# Stepwise mutation of a nanobody against an AbrB family transcriptional regulator

The target is an AbrB family transcriptional regulator from Pseudomonas sp. TTU2014-080ASC.

Target sequence: MATPKWKPKLNRDGVVVPQCWVTDSGYTVARVFLPEPVLMITRPGGAEAFAYTPDAGEACALIVADLEACVAKDGVE

Starting nanobody, numbered sequentially along the chain: EVQLQESGGGLVQAGGSLRLSCAASGSTISDYSMGWYRQAPGKQREVVAVIDSDGDPYYVDSVKGRFTISRDNAKNTVYLQMNSLKPEDTAVYYCNVDDPGSVYGEEWGKGTLVTVSS

A model of the two together, with the target as the first chain:
Amino acid sequence: MATPKWKPKLNRDGVVVPQCWVTDSGYTVARVFLPEPVLMITRPGGAEAFAYTPDAGEACALIVADLEACVAKDGVE
Amino acid sequence: EVQLQESGGGLVQAGGSLRLSCAASGSTISDYSMGWYRQAPGKQREVVAVIDSDGDPYYVDSVKGRFTISRDNAKNTVYLQMNSLKPEDTAVYYCNVDDPGSVYGEEWGKGTLVTVSS
């Protein structure tokens, strides 16, 4: 439904971390080169990327779908 | 489509100051984080400073304390005040929306050249 609002990723001094963003929901998105630029998406608290995509619209869709899948699973834990 | 027009670049001696302007048309930018970026010859374009929709500024280490980003949402315009300029600041400066889609792709303007002589 709603597109996540992107904010710059910051270090502790308020300095922007280049090519990195965070969502309201805590996902991190980083542009990496493999060798073409793609967006690497990491879950809140995650140790590794759960998805890669060259398209920002797809990145939003993947985050929304992942959030919905986590809500559906939470009936277990 | 948003169109962005950078201006204010020029030749300046080290230690000098310049103020860059980024006028937006075609769309309102007040709801978006906006960034200034630069590209020196032979290097990739890099972020310099970001100002979020609340007006809070953020900087990379190399310009912190020397550059100031600001916005005037009534004029749909973003500014970069550059003080204590160094030769390594020489680059073409661009503005754009600061999000994963806008830093990647074809939304870049012509930019404005800043040359800092020693």

All structures and outcomes described here are computed predictions, not laboratory measurements.

## Step 1: D98V

D98V, in the nanobody's CDR3, is disfavored by the calculation relative to the starting design. Asp98 forms a hydrogen bond with Trp21, on a strand of the target. The valine side chain cannot accept such a bond, which may explain the result, although the mutant has no reliable pose to inspect. The starting design remains the running best.

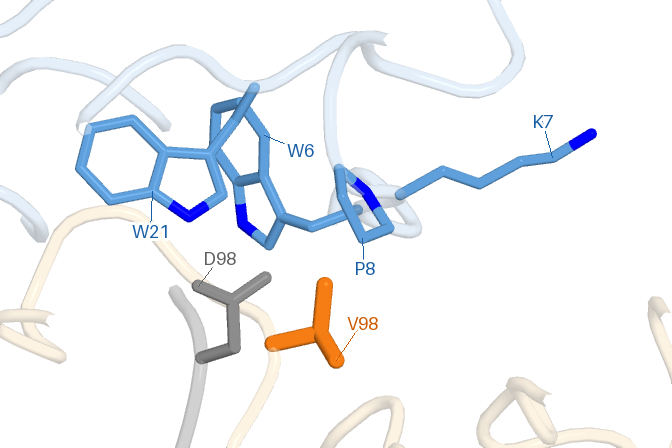
D98V beside target Trp6, Lys7, Pro8 and Trp21, with the old side chain in gray, the new one in orange and target residues in blue. Dashes in these pictures mark polar contacts in a single prediction; only those that persist from model to model count as bonds in the text.

## Step 2: P100M

With P100M, the modelled interface deteriorates sharply. Pro100 in CDR3 rests against target Trp6, Trp21, Val29 and Leu39, and its backbone is hydrogen-bonded to target Arg31. The methionine variant cannot be placed with confidence. Methionine is also hydrophobic, but it is long and flexible, and probably replaces neither the compact ring nor its restraint on the backbone.

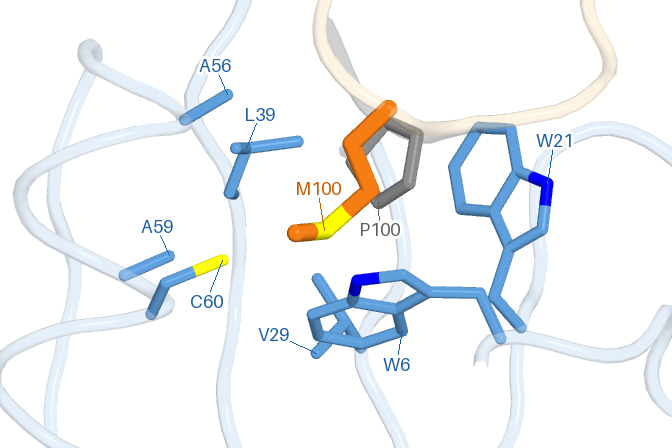
P100M with target Trp6, Trp21, Val29 and Leu39.

## Step 3: P100L

The calculation strongly disfavors P100L, which also yields no dependable pose. Leucine would ordinarily suit a nonpolar patch such as the one around the nanobody's Pro100. The outcome suggests that this site asks for a particular shape as well as hydrophobicity, and the proline stays.

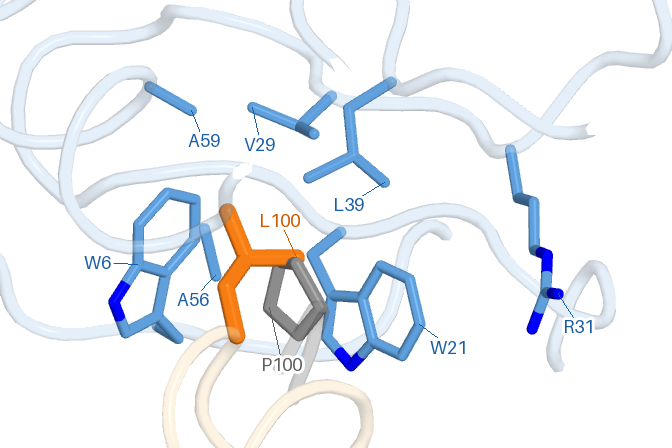
P100L with target Trp6, Trp21, Val29, Arg31 and Leu39.

## Step 4: D99S

D99S makes the modelled interaction much stronger. This CDR3 residue lies against target Trp6 as either aspartate or serine, and the contacts change around it. In the nanobody, Asp98 gains packing against target Trp21, and Tyr104 against target Trp21 and Leu39, while Pro100 loses its contact with target Leu39 and its backbone hydrogen bond to target Arg31.

A small neutral side chain plausibly costs less to desolvate beside a tryptophan than a carboxylate does, and may let the loop settle differently. The D99S design becomes the running best.

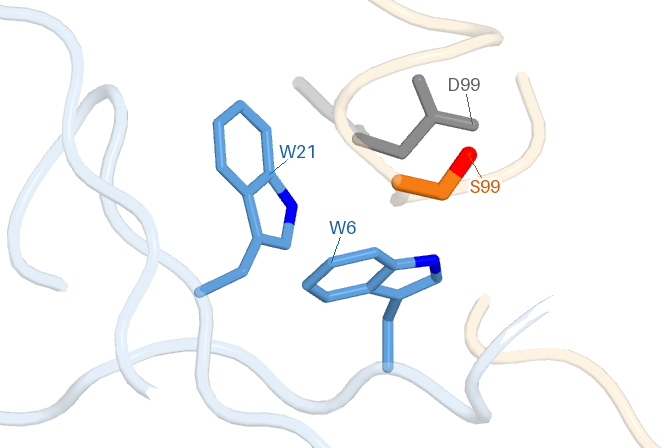
D99S with target Trp6 and Trp21.

## Step 5: Y104H

The modelled interface deteriorates markedly with Y104H. In the running best, Tyr104 of CDR3 hydrogen-bonds to target Gln19 and lies against target Trp21, Arg31 and Leu39. Histidine keeps only Arg31 from this set, and forms hydrogen bonds to it and to the backbone of target Pro54. Nearby, the nanobody's Pro100 regains target Leu39, while its Asp98 stops packing against target Trp21. The new polar contacts apparently do not make up for those given up.

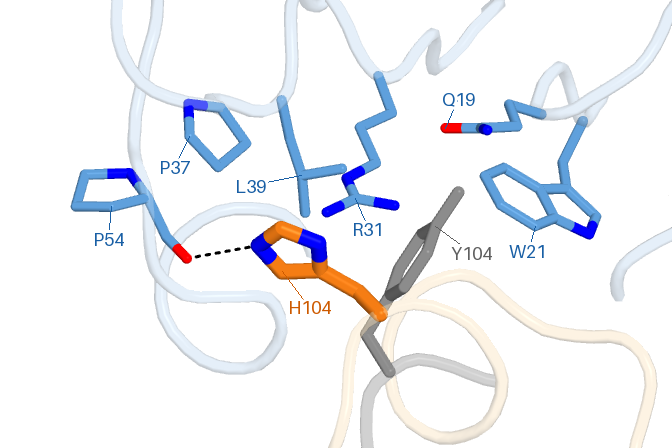
Y104H with target Gln19, Trp21, Arg31, Leu39 and Pro54.

## Step 6: Y59R

Y59R, in CDR2, weakens the modelled interaction. Tyr59 pairs with target Val16 through a hydrogen bond between the two backbones, whereas arginine only grazes target Val15 and Val16. Any residue can in principle make a main-chain bond, so the tyrosine side chain probably helps indirectly, by holding this stretch of the nanobody in position.

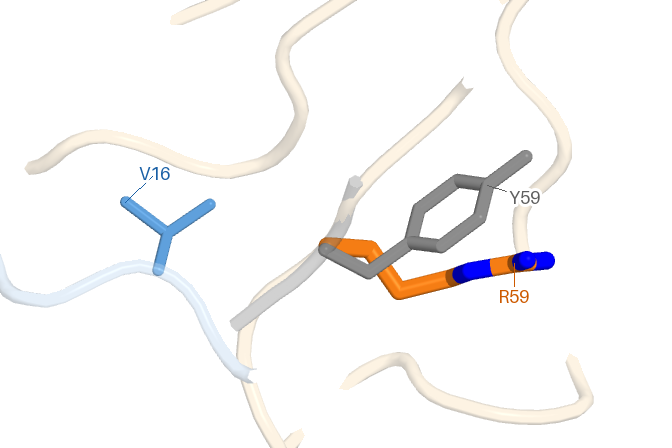
Y59R with target Val16.

## Step 7: S99Y

S99Y is disfavored by the calculation. Tyrosine contacts target Trp6, as serine does, but its ring finds no additional partner. The nanobody's Pro100 recovers target Leu39, and its Asp98 loses packing against target Trp21. Taken with step 4, this suggests that position 99 is best served by a residue that is both small and uncharged, and Ser99 is retained.

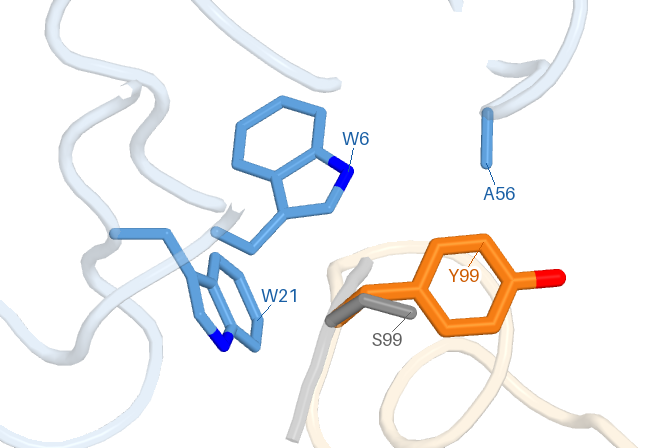
S99Y with target Trp6, Trp21 and Ala56.

## Step 8: Y104R

Under Y104R, the modelled interaction gets much weaker. The contacts of the nanobody's Tyr104 with target Gln19, Trp21 and Leu39 disappear. Arginine instead lies against target Arg31 and Pro54 and hydrogen-bonds to the Pro54 backbone, while the nanobody's Pro100 and Asp98 respond as in step 5.

Two positive charges now sit close together, which is probably costly. Repulsion need not be the whole explanation, since histidine, which is usually neutral, takes a similar position and also fares poorly.

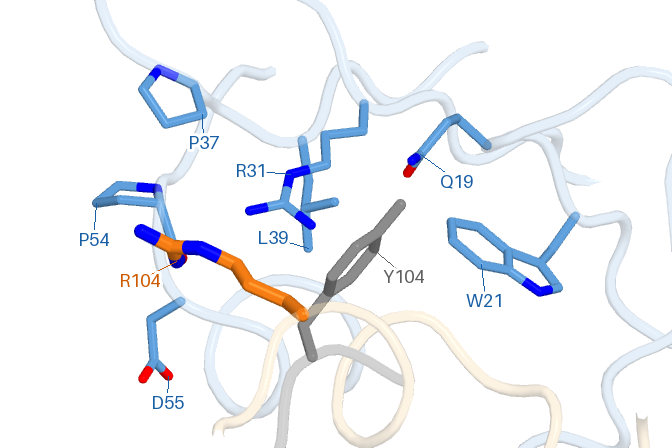
Y104R with target Gln19, Trp21, Arg31, Leu39 and Pro54.

## Step 9: Y58W

Y58W causes a large deterioration of the modelled interface. Tyr58 in CDR2 sits against target Pro8 and Leu10, where a strand gives way to a loop. Tryptophan keeps the aromatic character, yet the complex is no longer predicted reliably. The larger double ring may be more than this site can accommodate.

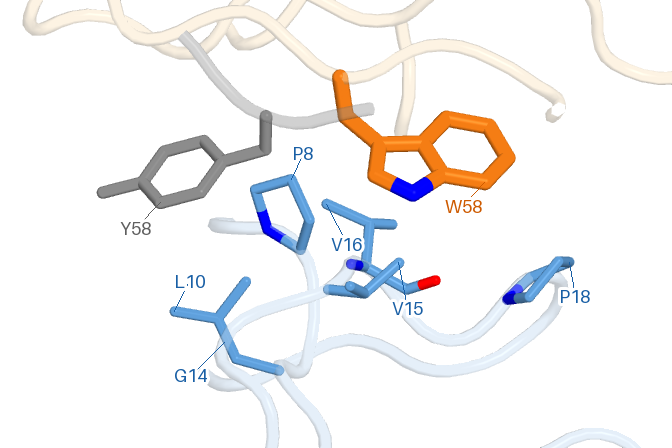
Y58W with target Pro8, Leu10, Val15, Val16 and Pro18.

## Step 10: D52Q

The calculation disfavors D52Q by a wide margin. In the running best, Asp52 of CDR2 forms a salt bridge with target Lys7, whereas neutral glutamine only packs against target Lys7 and Pro8. Three other nanobody contacts go as well: the Asp54 salt bridge to target Lys7, the Ser33 hydrogen bond to the backbone of target Trp6, and the packing of Asp98 against target Trp21. The mutation thus appears to unsettle a wider polar network along this target strand.

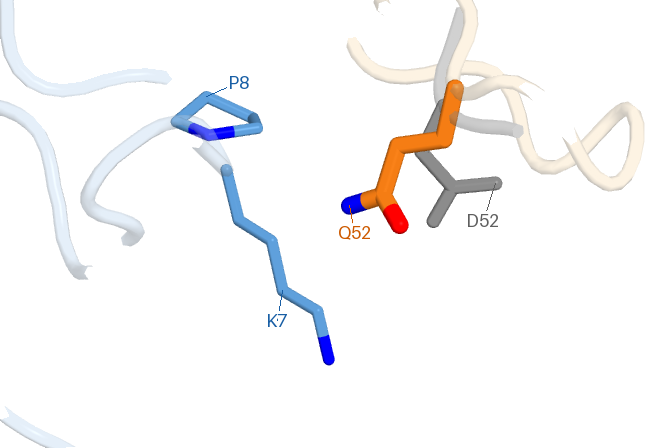
D52Q with target Lys7 and Pro8.

## Step 11: P100W

With P100W, the modelled interaction is far weaker. Pro100 of the running best nestles against target Trp6, Trp21 and Val29, and the tryptophan variant has no trustworthy pose. A bulky indole presumably fits poorly where the small proline ring sits, and it also leaves the CDR3 backbone less constrained.

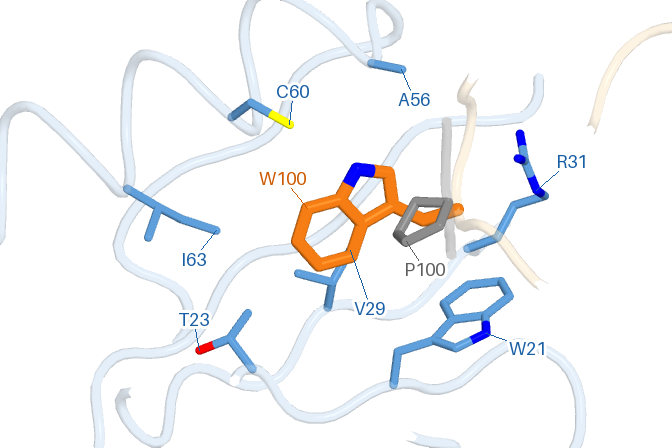
P100W with target Trp21, Thr23, Val29 and Arg31.

## Step 12: D52E

D52E leaves the modelled interface about as favorable as before. Like glutamine, glutamate packs against target Lys7 and Pro8. The salt bridges from nanobody positions 52 and 54 to target Lys7 are both lost, as is the packing of the nanobody's Asp98 against target Trp21.

Unlike glutamine, however, glutamate keeps the negative charge, and the nanobody's Ser33 keeps its hydrogen bond. Either could account for the difference, and the salt bridges themselves appear dispensable here. With no gain, the running best keeps Asp52.

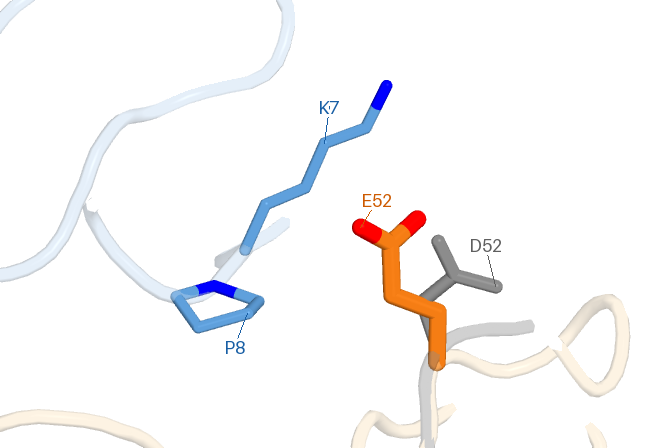
D52E with target Lys7 and Pro8.

## Step 13: Y104G

The modelled interface improves with Y104G. Glycine gives up the tyrosine's hydrogen bond to target Gln19 and its packing against target Trp21 and Leu39, and hardly reaches target Arg31. The nanobody's Asp98 loses packing against target Trp21, but its Pro100 recovers both target Leu39 and the backbone hydrogen bond to target Arg31.

Histidine and arginine also restore the Leu39 contact, but only glycine restores that hydrogen bond. One reading is that the tyrosine's contacts partly offset the cost of crowding target Arg31, that histidine and arginine crowd it with less in return, and that glycine frees it to meet the CDR3 backbone. The running best is now D99S+Y104G.

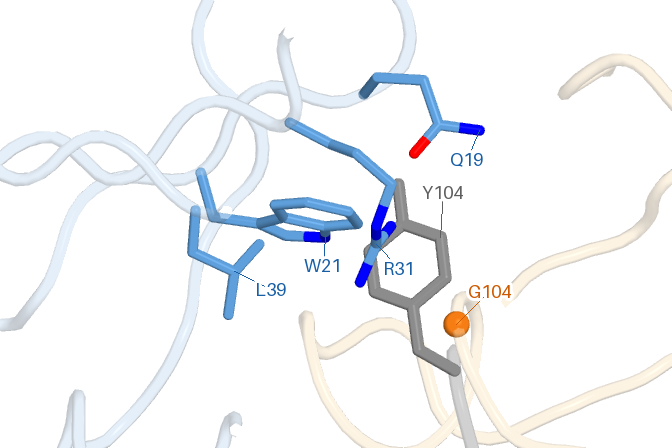
Y104G with target Gln19, Trp21, Arg31 and Leu39.

## Step 14: P100V

P100V is heavily disfavored by the calculation. The nanobody's Pro100 again touches target Trp6, Trp21, Val29 and Leu39 and bonds to target Arg31 through its backbone, while the valine variant cannot be positioned reliably. Valine is close to proline in size, so excess bulk is unlikely to explain every loss at this position. The ring's shape and its hold on the backbone are the likelier requirement.

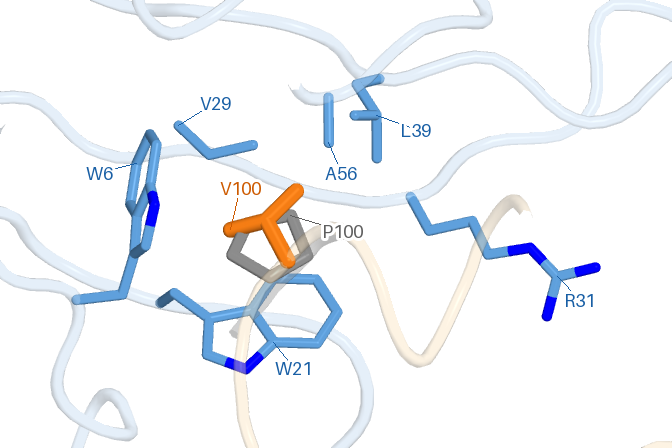
P100V with target Trp6, Trp21, Val29, Arg31 and Leu39.

## Step 15: P100Y

P100Y weakens the modelled interaction greatly and gives no credible pose. Although tyrosine could in principle stack with the target's two tryptophans, it does not replace the contacts of the nanobody's proline. Aromatic and aliphatic replacements fare alike, consistent with a need for proline's geometry.

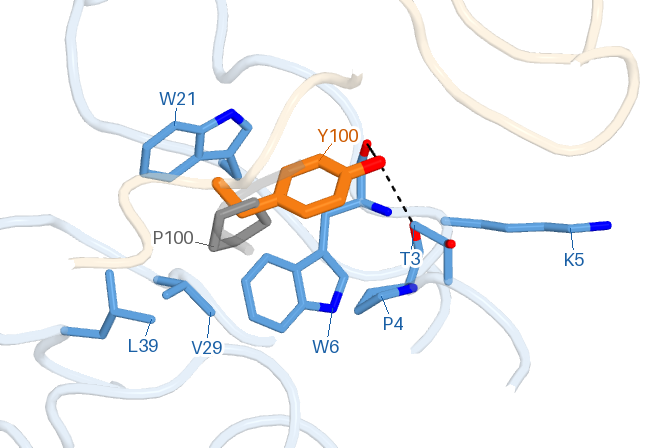
P100Y with target Trp6, Trp21, Val29 and Leu39.

## Step 16: S33Y

With S33Y, in CDR1, the modelled interface deteriorates severely. Ser33 hydrogen-bonds to the backbone of target Trp6, and tyrosine trades this for packing against target Lys7 and Pro8. The nanobody's Asp52 and Asp54 both lose their salt bridges to target Lys7, and Asp52 no longer packs against it. The ring probably intrudes on space that the lysine and its acidic partners need. The Ser33 bond is also lost with D52Q but survives D52E, which supports its importance.

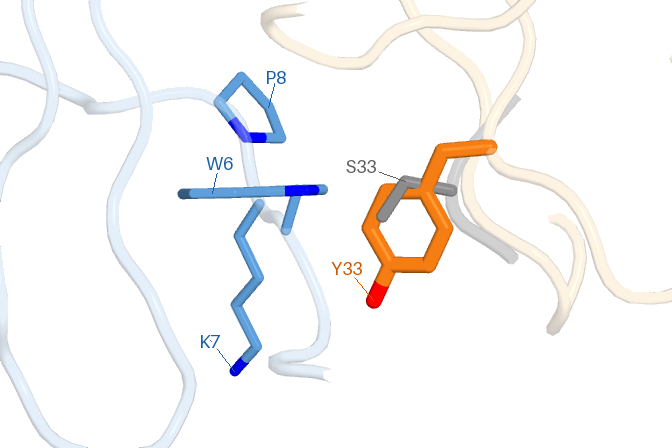
S33Y with target Trp6, Lys7 and Pro8.

## Step 17: Y58N

Y58N is favored by the calculation. Asparagine keeps the contact with target Leu10, gives up the one with target Pro8 and makes no new hydrogen bond, so the contacts alone do not explain the gain. The series from tryptophan through tyrosine to asparagine suggests that less bulk suits this CDR2 position. The mutation is carried forward.

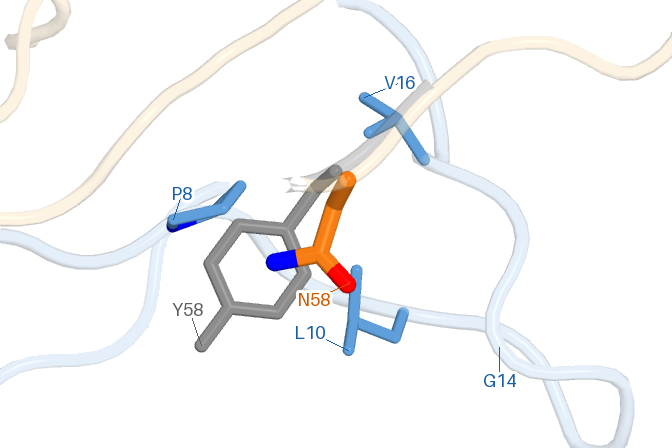
Y58N with target Pro8, Leu10, Gly14 and Val16.

## The final design

The best design overall is Y58N+D99S+Y104G. Its interface is predicted with confidence, and the calculation favors it strongly over the starting nanobody.

Final sequence: EVQLQESGGGLVQAGGSLRLSCAASGSTISDYSMGWYRQAPGKQREVVAVIDSDGDPNYVDSVKGRFTISRDNAKNTVYLQMNSLKPEDTAVYYCNVDSPGSVGGEEWGKGTLVTVSS

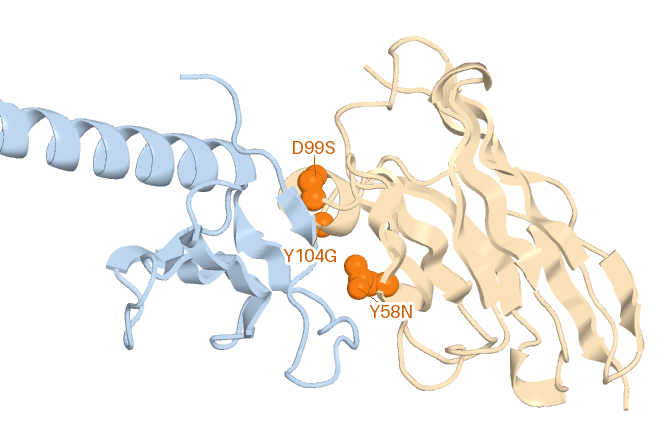
The final complex, with the target in pale blue, the nanobody in pale orange and the side chains that differ from the start as orange spheres.

## What the predictions favor against this target

The predictions favor a compact CDR3 against the target's Trp6, Trp21, Val29 and Leu39. The nanobody's Pro100 is central, touching all four and bonding to target Arg31 through its backbone, and none of five hydrophobic or aromatic replacements is tolerated. Around it, the nanobody does best with a hydrogen-bond acceptor at 98 for target Trp21, a small neutral residue at 99 and glycine at 104. Its Val103 adds packing against target Trp21.

Along target Trp6 to Pro8, the calculation prefers the small hydroxyl of nanobody Ser33 and an acidic residue at 52, with nanobody Asp54 also meeting target Lys7. Toward the target's Leu10 to Pro18 loop, it favors a modest side chain such as asparagine at 58, and Tyr59 for the backbone pairing with target Val16. The nanobody's Val47 and Val50 supply nonpolar contacts here but are not tested by mutation.

The changes to avoid in the nanobody are replacing Pro100, removing the acids at 52 or 98, adding bulk at 33, 58 or 99, putting arginine at 59, and placing histidine or arginine at 104 beside target Arg31. Every retained mutation makes a side chain smaller, which suggests that this surface rewards a close, uncrowded fit more than added side-chain contact.